Researcher: The target is a Cupin type-2 domain-containing protein: MKTYMETSFGSLEPLLEHEGKLVAELATFHKEGRSHTHDDWEICYVIKGEGIIISGENKHGVKEGSVVLIPPKTGHWMIQSGDKELKILLVYSKNR

The starting antibody Fv, numbered sequentially along each chain, is: VH: QVQLVESGGGLVKPGGSLRLSCVSSGFTFRFYWMSWVRQAPGGGLEWVANIERFSSGEYYVDSVKGRFTSSRDNTKNSLFLQLNSLRAEDTGIYYCTRIDDLYSNWGQGTLVTVSS VL: DVVLTQSPLSLPVILGQPASISCRSSQSVKDGSGHNYLNWFQQRPGQSPRRLIYKASDRDSGVPERFSGSGSGTDFTLEISRVEAEDVGIYYCMQDVDPPWTFGQGTKVEIK

Here is the predicted structure of the unmutated complex.
Amino acid sequence: MKTYMETSFGSLEPLLEHEGKLVAELATFHKEGRSHTHDDWEICYVIKGEGIIISGENKHGVKEGSVVLIPPKTGHWMIQSGDKELKILLVYSKNR
Amino acid sequence: QVQLVESGGGLVKPGGSLRLSCVSSGFTFRFYWMSWVRQAPGGGLEWVANIERFSSGEYYVDSVKGRFTSSRDNTKNSLFLQLNSLRAEDTGIYYCTRIDDLYSNWGQGTLVTVSS
Amino acid sequence: DVVLTQSPLSLPVILGQPASISCRSSQSVKDGSGHNYLNWFQQRPGQSPRRLIYKASDRDSGVPERFSGSGSGTDFTLEISRVEAEDVGIYYCMQDVDPPWTFGQGTKVEIK
């Protein structure tokens, strides 16, 4: 069994679960991701690479060390720049 | 080798209930969104329910909201659909599915017949 | 809801000849990145559906090259370049760009 999820854009590796809920995962982008939404707040911390994080109508240029907060129920996706992978730590916080 | 095996279908009267089960193997079940798709007599396909990775959320087509509940047990690699207040139009084959940009895995289906 | 309309609904075909199925969407199936999230499924008699095409034109793993998809926005086509006996069945288009995900009515393909 794989410890990571292959995706059309690269991979997702779950890092932390608590009470059956995913809390944190590592996303690796080799190409543009697919737009999606969810009910949790999402904190994005860029570990490696650069690109754009799109959240609703906002475009956030990002690089190593950048932080972006994505509100619940907001369409979002990531675009890696150039030939290098974009690696982002994703942390999910419940919308109370 | 990925397998999805549904069970729990049967013949029930309108207003009745059934619980469908799907046992998975060949992939890390908790990592993936799972769905239920049904096929009416005559061939029509309809997405019915979706359940998020790990157990984070559930989504339903409007025609079944309040009547159907999907759940998952990640320790048993199992997906469930509780069918309540069944109607004749719910008759069909119910498929357990993993469908995303990379994968399209379908079980064999389990038949639900709602008839007087 | 996104409505998908297939044409024709019944398609008699001749072995070795090309065949074509159309799918029209009530609204665009492009996401923010410009990709078309239109899929094609095949269901052989007595079997579960099998995906042939995703993202309008990409063949799924193990799908023969005689199947191809094309189109953009709202108008899509599945082509079989040379029909084989095993291609008998029902073909469905499906969109997964906007929930709820929806399917076309199906096209029954049978040998003349």
């Amino acid at each position: 069994m794989k410890t990571y999820m292959e995706t059309s854009f690269g991979s997702l590796e779950p890092l932390l679960e608590h009470e059956g809920k995913l809390v944190a995962e590592l996303a690796t982008f080799h190409k543009e991701g697919r737009s999606h939404t969810h009910d949790d707040w999402e904190i994005c911390y860029v570990i490696k690479g650069e690109g754009i994080i799109i959240s609703g109508e906002n475009k956030h240029g990002v690089k190593e060390g950048s932080v972006v907060l994505i509100p619940p129920k907001t369409g979002h996706w990531m675009i890696q720049s150039g030939d290098k992978e974009l690696k982002i730590l994703l942390v999910y916080s419940k919308n109370r | 080798q990925v397998q999805l095996v549904e069970s729990g279908g049967g013949l029930v009267k309108p207003g009745g209930s059934l619980r469908l089960s799907c046992v998975s193997s060949g992939f890390t079940f908790r990592f993936y969104w799972m769905s239920w798709v049904r096929q009416a007599p005559g061939g029509g396909l309809e997405w019915v329910a979706n359940i998020e990775r790990f157990s984070s959320g559930e989504y339903y087509v409007d025609s079944v909201k309040g009547r159907f509940t999907s759940s998952r047990d990640n320790t048993k690699n199992s997906l469930f659909l509780q069918l309540n207040s069944l109607r004749a139009e719910d008759t069909g084959i119910y498929y357990c599915t993993r469908i995303d940009d990379l994968y399209s895995n379908w079980g064999q289906g389990t038949l639900v017949t709602v008839s007087s | 809801d996104v409505v998908l309309t297939q044409s024709p609904l019944s398609l008699p075909v001749i072995l070795g000849q090309p065949a074509s199925i159309s799918c029209r969407s009530s609204q665009s199936v492009k996401d923010g990145s410009g990709h078309n999230y239109l899929n094609w499924f095949q269901q052989r008699p007595g079997q579960s559906p099998r995906r042939l095409i995703y993202k309008a034109s990409d063949r799924d793993s193990g799908v023969p090259e005689r199947f191809s998809g094309s189109g953009s926005g709202t108008d899509f086509t599945l082509e079989i370049s040379r029909v084989e006996a095993e291609d008998v069945g029902i073909y469905y288009c499906m969109q997964d760009v906007d929930p709820p995900w929806t399917f076309g009515q199906g096209t029954k393909v049978e040998i003349k």

Modeller: Nothing here is measured; all structures and effects on binding are computed predictions.

Researcher: Is the light-chain Gly32Asp variant a stronger binder than the starting baseline, or a weaker one?

Modeller: Neither; predicted binding is about equivalent, so the baseline stays. Glycine grazes target Trp77 and aspartate rests against it, but the closer contact brings no evident benefit.

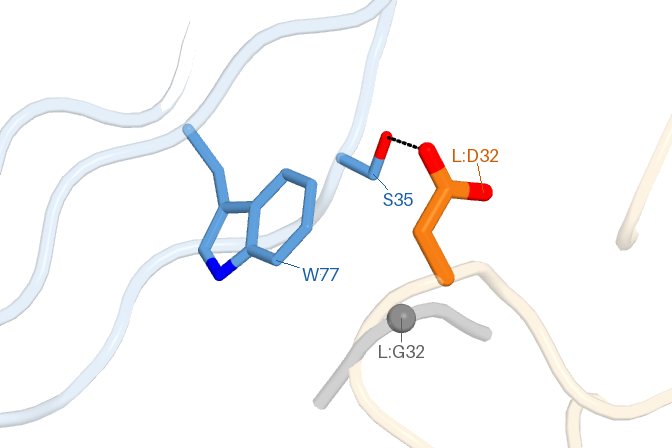
Light-chain Gly32Asp near target Ser35 and Trp77, with the old side chain gray, the new one orange and target residues blue. In every panel, a dashed line is a polar contact in that particular model; the text follows the consensus of the predictions, so the two can differ.

Researcher: Are heavy-chain Arg53Asn and Phe54Met with light-chain Tyr37Phe neutral for binding?

Modeller: No, they're predicted to be very detrimental. In the baseline, Arg53 forms a salt bridge with target Glu25, Phe54 lies against target Pro14, Glu17 and Leu22, and Tyr37 against target Arg34. The variant can't be placed reliably, and no single swap can be blamed.

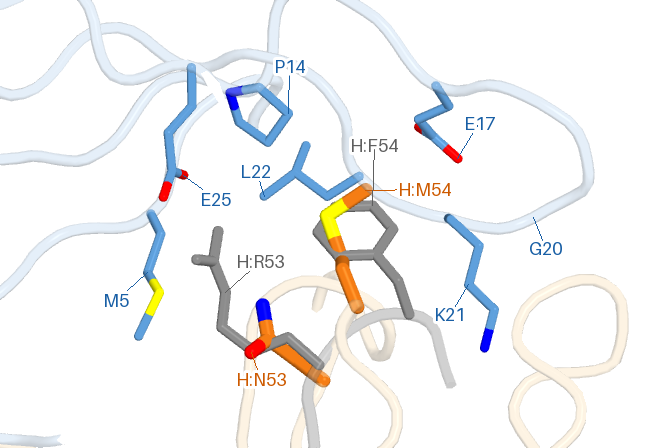
Heavy-chain Arg53Asn and Phe54Met, overlaid on the baseline pose near target Pro14, Glu17, Leu22 and Glu25.

Researcher: Would skipping heavy-chain Phe31Gln with light-chain Asp31Gly mean missing a better binder?

Modeller: No, drop it; predicted binding falls sharply. Phe31 nestles against target Thr3, Tyr4, Met5 and Pro14, while Asp31 only brushes target Arg34 and Ser35. Losing the ring seems the likelier cause, though the variant's position is uncertain.

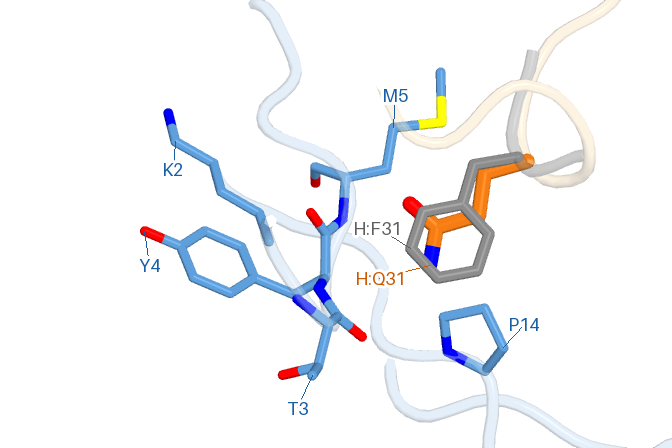
Heavy-chain Phe31Gln, overlaid on the baseline pose near target Thr3, Tyr4, Met5 and Pro14.

Researcher: Is binding lost with heavy-chain Arg53His and Phe54Trp?

Modeller: Yes, modelled binding declines steeply, with no dependable pose. Histidine, shorter and mostly uncharged, probably can't replace arginine's bridge to target Glu25, and tryptophan may crowd the patch around target Leu22.

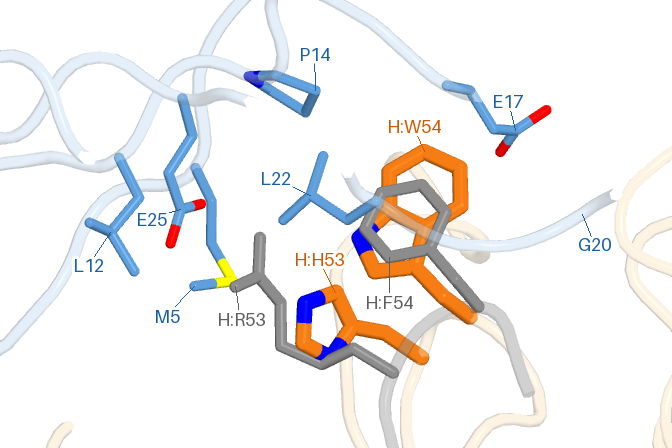
Heavy-chain Arg53His and Phe54Trp with target Pro14, Glu17, Leu22 and Glu25.

Researcher: Is binding gained or reduced with heavy-chain Phe31His and Asp100Asn?

Modeller: Greatly reduced in the prediction. Asp100 only skims target Met5, whereas Phe31 sits firmly against it and its neighbours. The more polar histidine may suit that patch poorly, but the new contacts are unresolved and either swap could contribute.

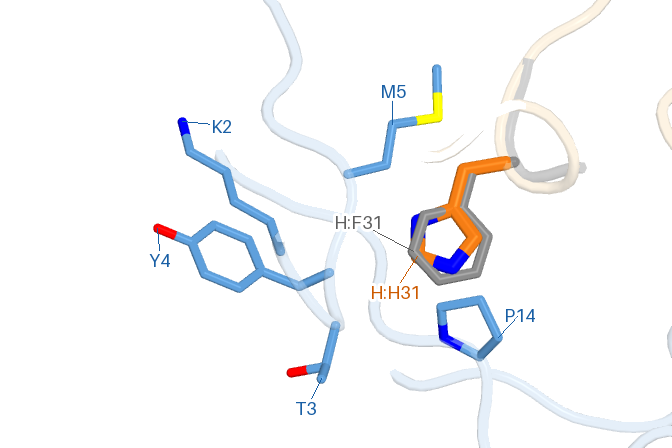
Heavy-chain Phe31His, overlaid on the baseline pose near target Tyr4, Met5 and Pro14.

Researcher: Which describes heavy-chain Phe54Tyr with Ser104Asp: stronger than the baseline, or weaker?

Modeller: A stronger predicted binder, so both swaps enter the baseline. Tyr54 no longer leans on target Pro14, but stays against target Glu17 and Leu22 and adds a hydrogen bond to Glu17. A hydroxyl suits that carboxylate and may explain the gain. Position 104 makes no lasting target contact either way, though an indirect contribution is possible.

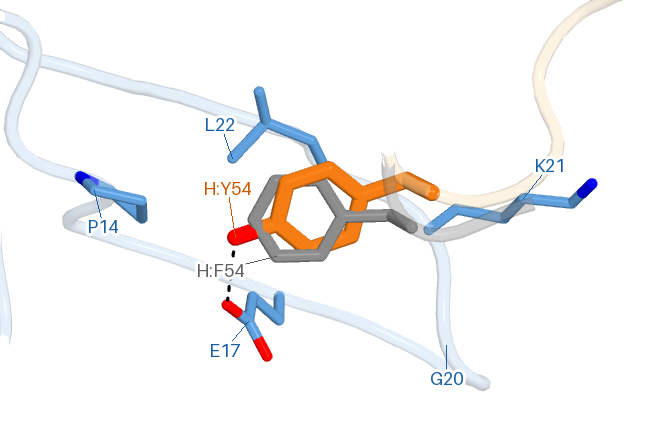
Heavy-chain Phe54Tyr with target Pro14, Glu17 and Leu22.

Researcher: Is heavy-chain Asp101Tyr with light-chain Val97Ile a neutral change?

Modeller: No, it's computed to be highly detrimental. Asp101 hydrogen-bonds to target Ser8 and pairs with target Arg34, which Val97 hardly reaches. The variant has no trustworthy pose, but tyrosine lacks the charge for that salt bridge, a plausible cause.

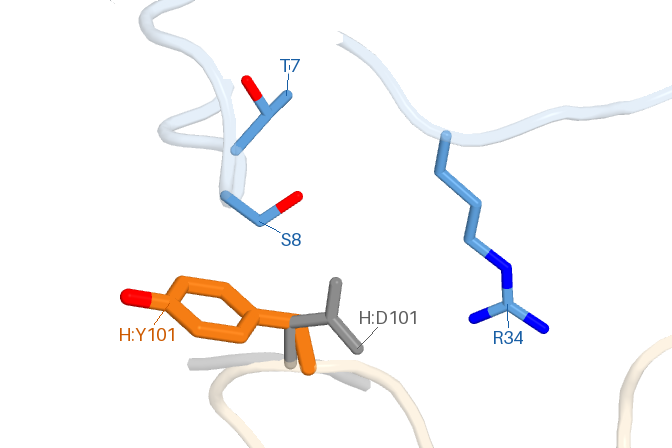
Heavy-chain Asp101Tyr with target Thr7, Ser8 and Arg34.

Researcher: Would skipping heavy-chain Phe27Leu and Leu102Ser with light-chain Gly32Glu mean missing a better binder?

Modeller: No, expected binding is far weaker. Leu102 lies along target Glu6, Thr7 and Ser8, which the smaller serine only brushes. Position 27 grazes target Met1 either way. The new glutamate hydrogen-bonds to target Ser35 and meets target Trp77, while light-chain Ser33 loses its packing against target Glu32. I suspect the missing leucine bulk, though it isn't isolated.

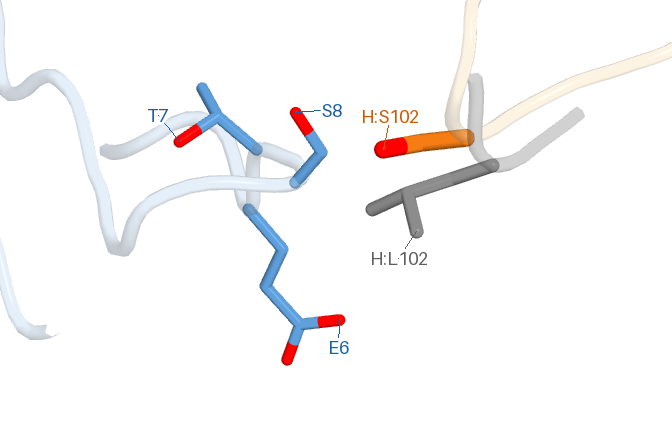
Heavy-chain Leu102Ser with target Glu6, Thr7 and Ser8.

Researcher: Is binding lost with heavy-chain Thr28Gly?

Modeller: Yes, predicted binding drops substantially. Threonine hydrogen-bonds to the backbone of target Lys2; glycine holds no stable contact. Target Glu17 also loses its packing with heavy-chain Arg30 and its hydrogen bond with heavy-chain Tyr54, and light-chain Ser33 slips off target Glu32. Thr28 may therefore steady the wider interface.

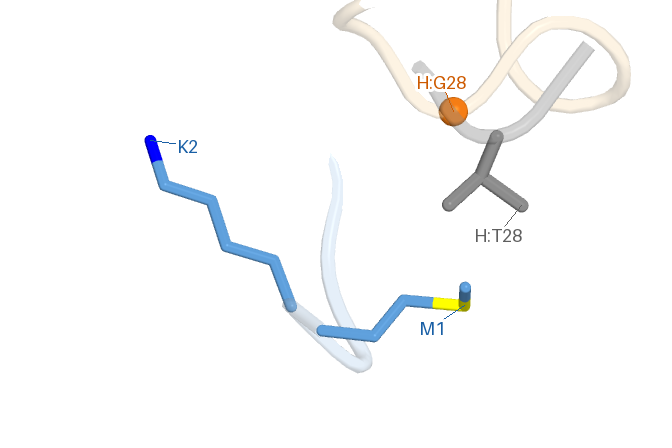
Heavy-chain Thr28Gly with target Met1 and Lys2.

Researcher: Is binding gained or reduced with heavy-chain Ser55Asp plus light-chain Gly32Asp and His35Lys?

Modeller: Gained, by prediction, and all three join the baseline. Lys35 forms a salt bridge with target Glu32, where histidine had no lasting contact. Light-chain Asp32 rests on target Trp77 and hydrogen-bonds to target Ser35, while Asp55 gives up serine's faint touch on target Lys21. Packing is lost between heavy-chain Asp101 and target Ser8, and between light-chain Ser33 and target Glu32. Since Gly32Asp alone changes little in the starting design, the new charge pair is a plausible but unproven explanation.

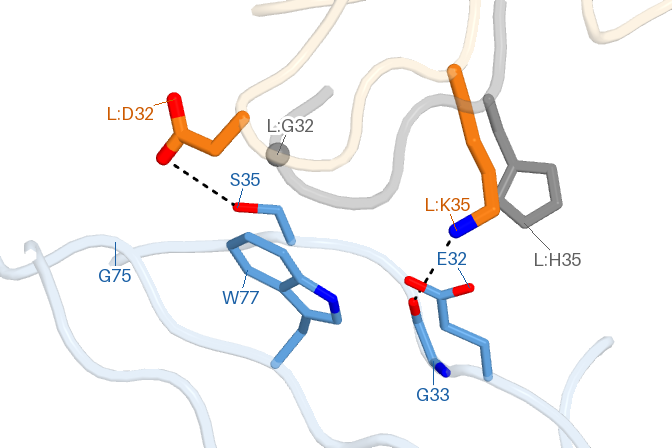
Light-chain Gly32Asp and His35Lys with target Glu32, Ser35 and Trp77.

Researcher: Is the light-chain Tyr37His variant stronger than the baseline, or weaker?

Modeller: Much weaker, as modelled. Histidine still lies against target Arg34, but the binder shifts position. The larger tyrosine ring may support that arginine better; the retained contact alone doesn't explain the drop.

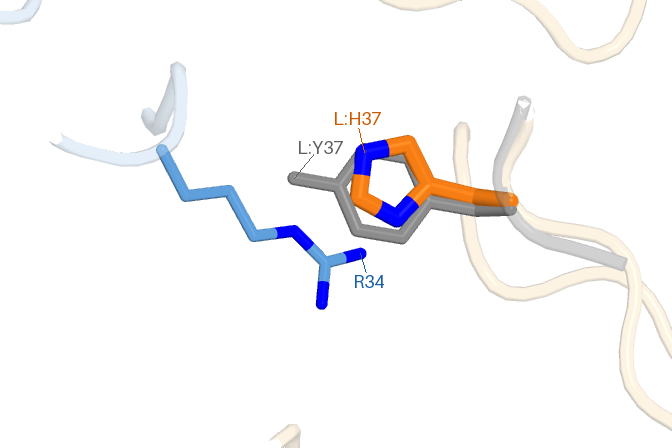
Light-chain Tyr37His with target Arg34.

Researcher: Is heavy-chain Arg53Tyr neutral as far as binding goes?

Modeller: No, it's predicted to be severely detrimental, leaving no convincing pose. Tyrosine can't form arginine's salt bridge with target Glu25. This lone swap agrees with the asparagine and histidine variants, suggesting the position needs a long, positive side chain.

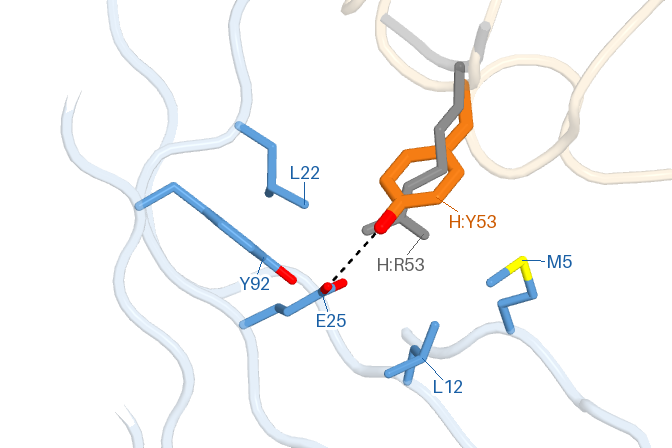
Heavy-chain Arg53Tyr with target Leu12, Leu22 and Glu25.

Researcher: Would skipping heavy-chain Trp33Met mean missing a better binder?

Modeller: Yes, keep it; it's predicted to bind better and becomes the baseline. Neither residue touches the target consistently, so contacts don't explain the gain. The slimmer, flexible methionine might let nearby loops settle differently.

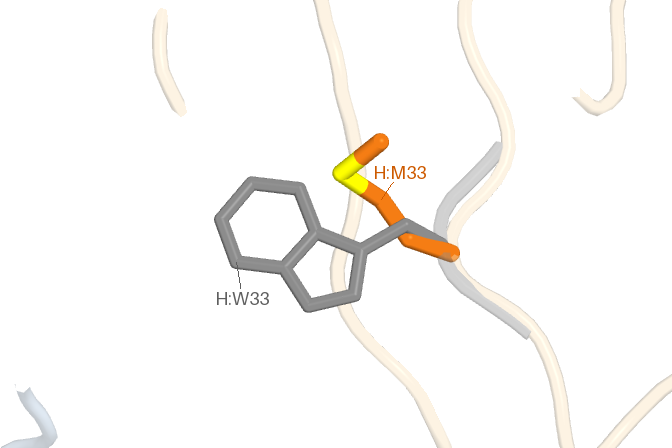
Heavy-chain Trp33Met, with no target residue close enough to draw.

Researcher: Is binding lost with heavy-chain Asp101Glu and light-chain Val97Phe?

Modeller: Yes, computed binding declines sharply. Glu101 touches and hydrogen-bonds to target Ser8 but lacks aspartate's bridge to target Arg34, which position 97 still only grazes. Light-chain Asp32 and Ser33 come off target Trp77, and light-chain Lys35 loses its bridge to target Glu32. Side-chain length may matter alongside charge, though the bulky phenylalanine could also be responsible.

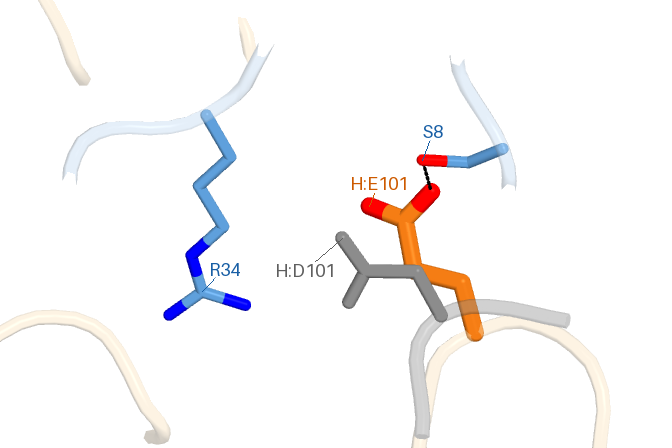
Heavy-chain Asp101Glu with target Ser8 and Arg34.

Researcher: Is binding gained or reduced with heavy-chain Phe31Val?

Modeller: Reduced, in the prediction. Valine keeps target Met5 but not Thr3, Tyr4 or Pro14, and heavy-chain Thr28 loses its hydrogen bond to target Lys2. Being hydrophobic seems insufficient without the ring's reach.

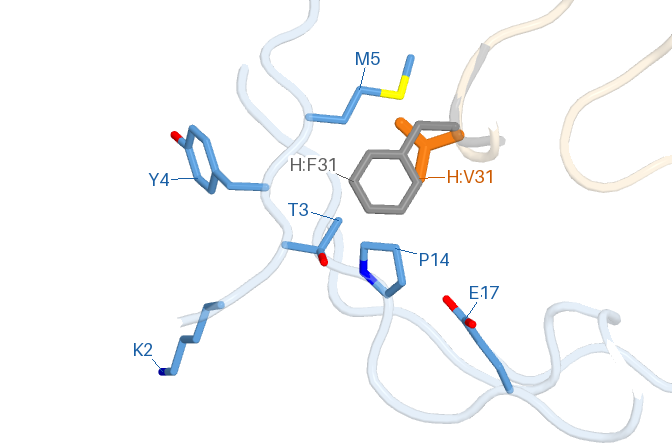
Heavy-chain Phe31Val with target Thr3, Tyr4, Met5 and Pro14.

Researcher: Does heavy-chain Asp101Leu with light-chain Asp96Tyr make a stronger binder, or a weaker one?

Modeller: A far weaker one, as predicted. Both aspartates' salt bridges to target Arg34 disappear. Leu101 rests on target Ser8, while Tyr96 lies against Arg34 and keeps the backbone hydrogen bond. The binder also moves, breaking the links from heavy-chain Thr28 to target Lys2 and light-chain Lys35 to target Glu32. Packing apparently can't replace charge here.

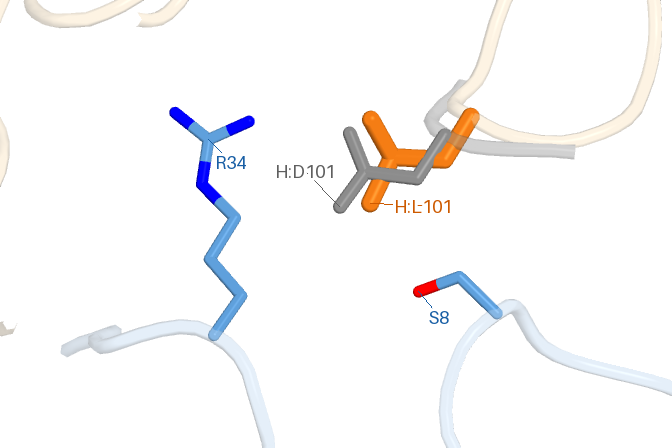
Heavy-chain Asp101Leu with target Ser8 and Arg34.

Researcher: Which design comes out best overall?

Modeller: The one carrying heavy-chain Trp33Met, Phe54Tyr, Ser55Asp and Ser104Asp with light-chain Gly32Asp and His35Lys. Its interface is confidently modelled, and it's predicted to bind far better than the start: VH: QVQLVESGGGLVKPGGSLRLSCVSSGFTFRFYMMSWVRQAPGGGLEWVANIERYDSGEYYVDSVKGRFTSSRDNTKNSLFLQLNSLRAEDTGIYYCTRIDDLYDNWGQGTLVTVSS VL: DVVLTQSPLSLPVILGQPASISCRSSQSVKDDSGKNYLNWFQQRPGQSPRRLIYKASDRDSGVPERFSGSGSGTDFTLEISRVEAEDVGIYYCMQDVDPPWTFGQGTKVEIK

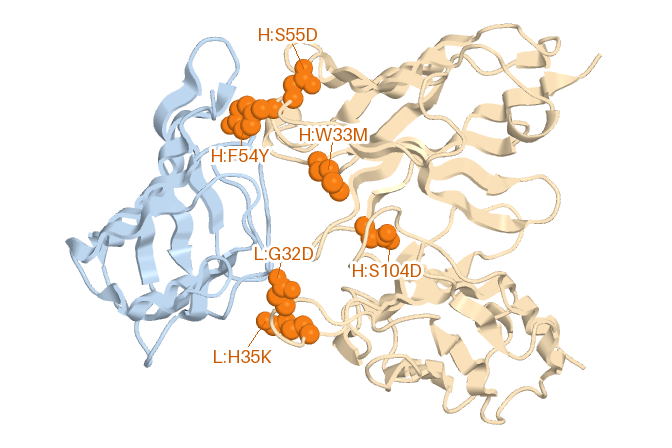
The whole final complex, target pale blue and binder pale orange, with side chains that differ from the start as orange spheres.

Researcher: What does this target want from a binder?

Modeller: The predictions favor matched charges: heavy-chain Arg53 for target Glu25, heavy-chain Arg30 for target Glu17, and light-chain Lys35 for target Glu32. Around target Arg34, they favor short acids at heavy-chain 101 and light-chain 96, supported by light-chain Tyr37.

Along the target's N-terminal stretch, they favor the heavy chain's hydrogen-bonding Thr28, broad aromatic Phe31 and probably its bulky Leu102. Heavy-chain Tyr54 offers both a ring and a hydroxyl to target Glu17.

They argue against removing those salt bridges, shrinking the packing residues or replacing heavy-chain Thr28 with glycine. The room for improvement appears to lie mostly around that core, in swaps that leave it largely intact.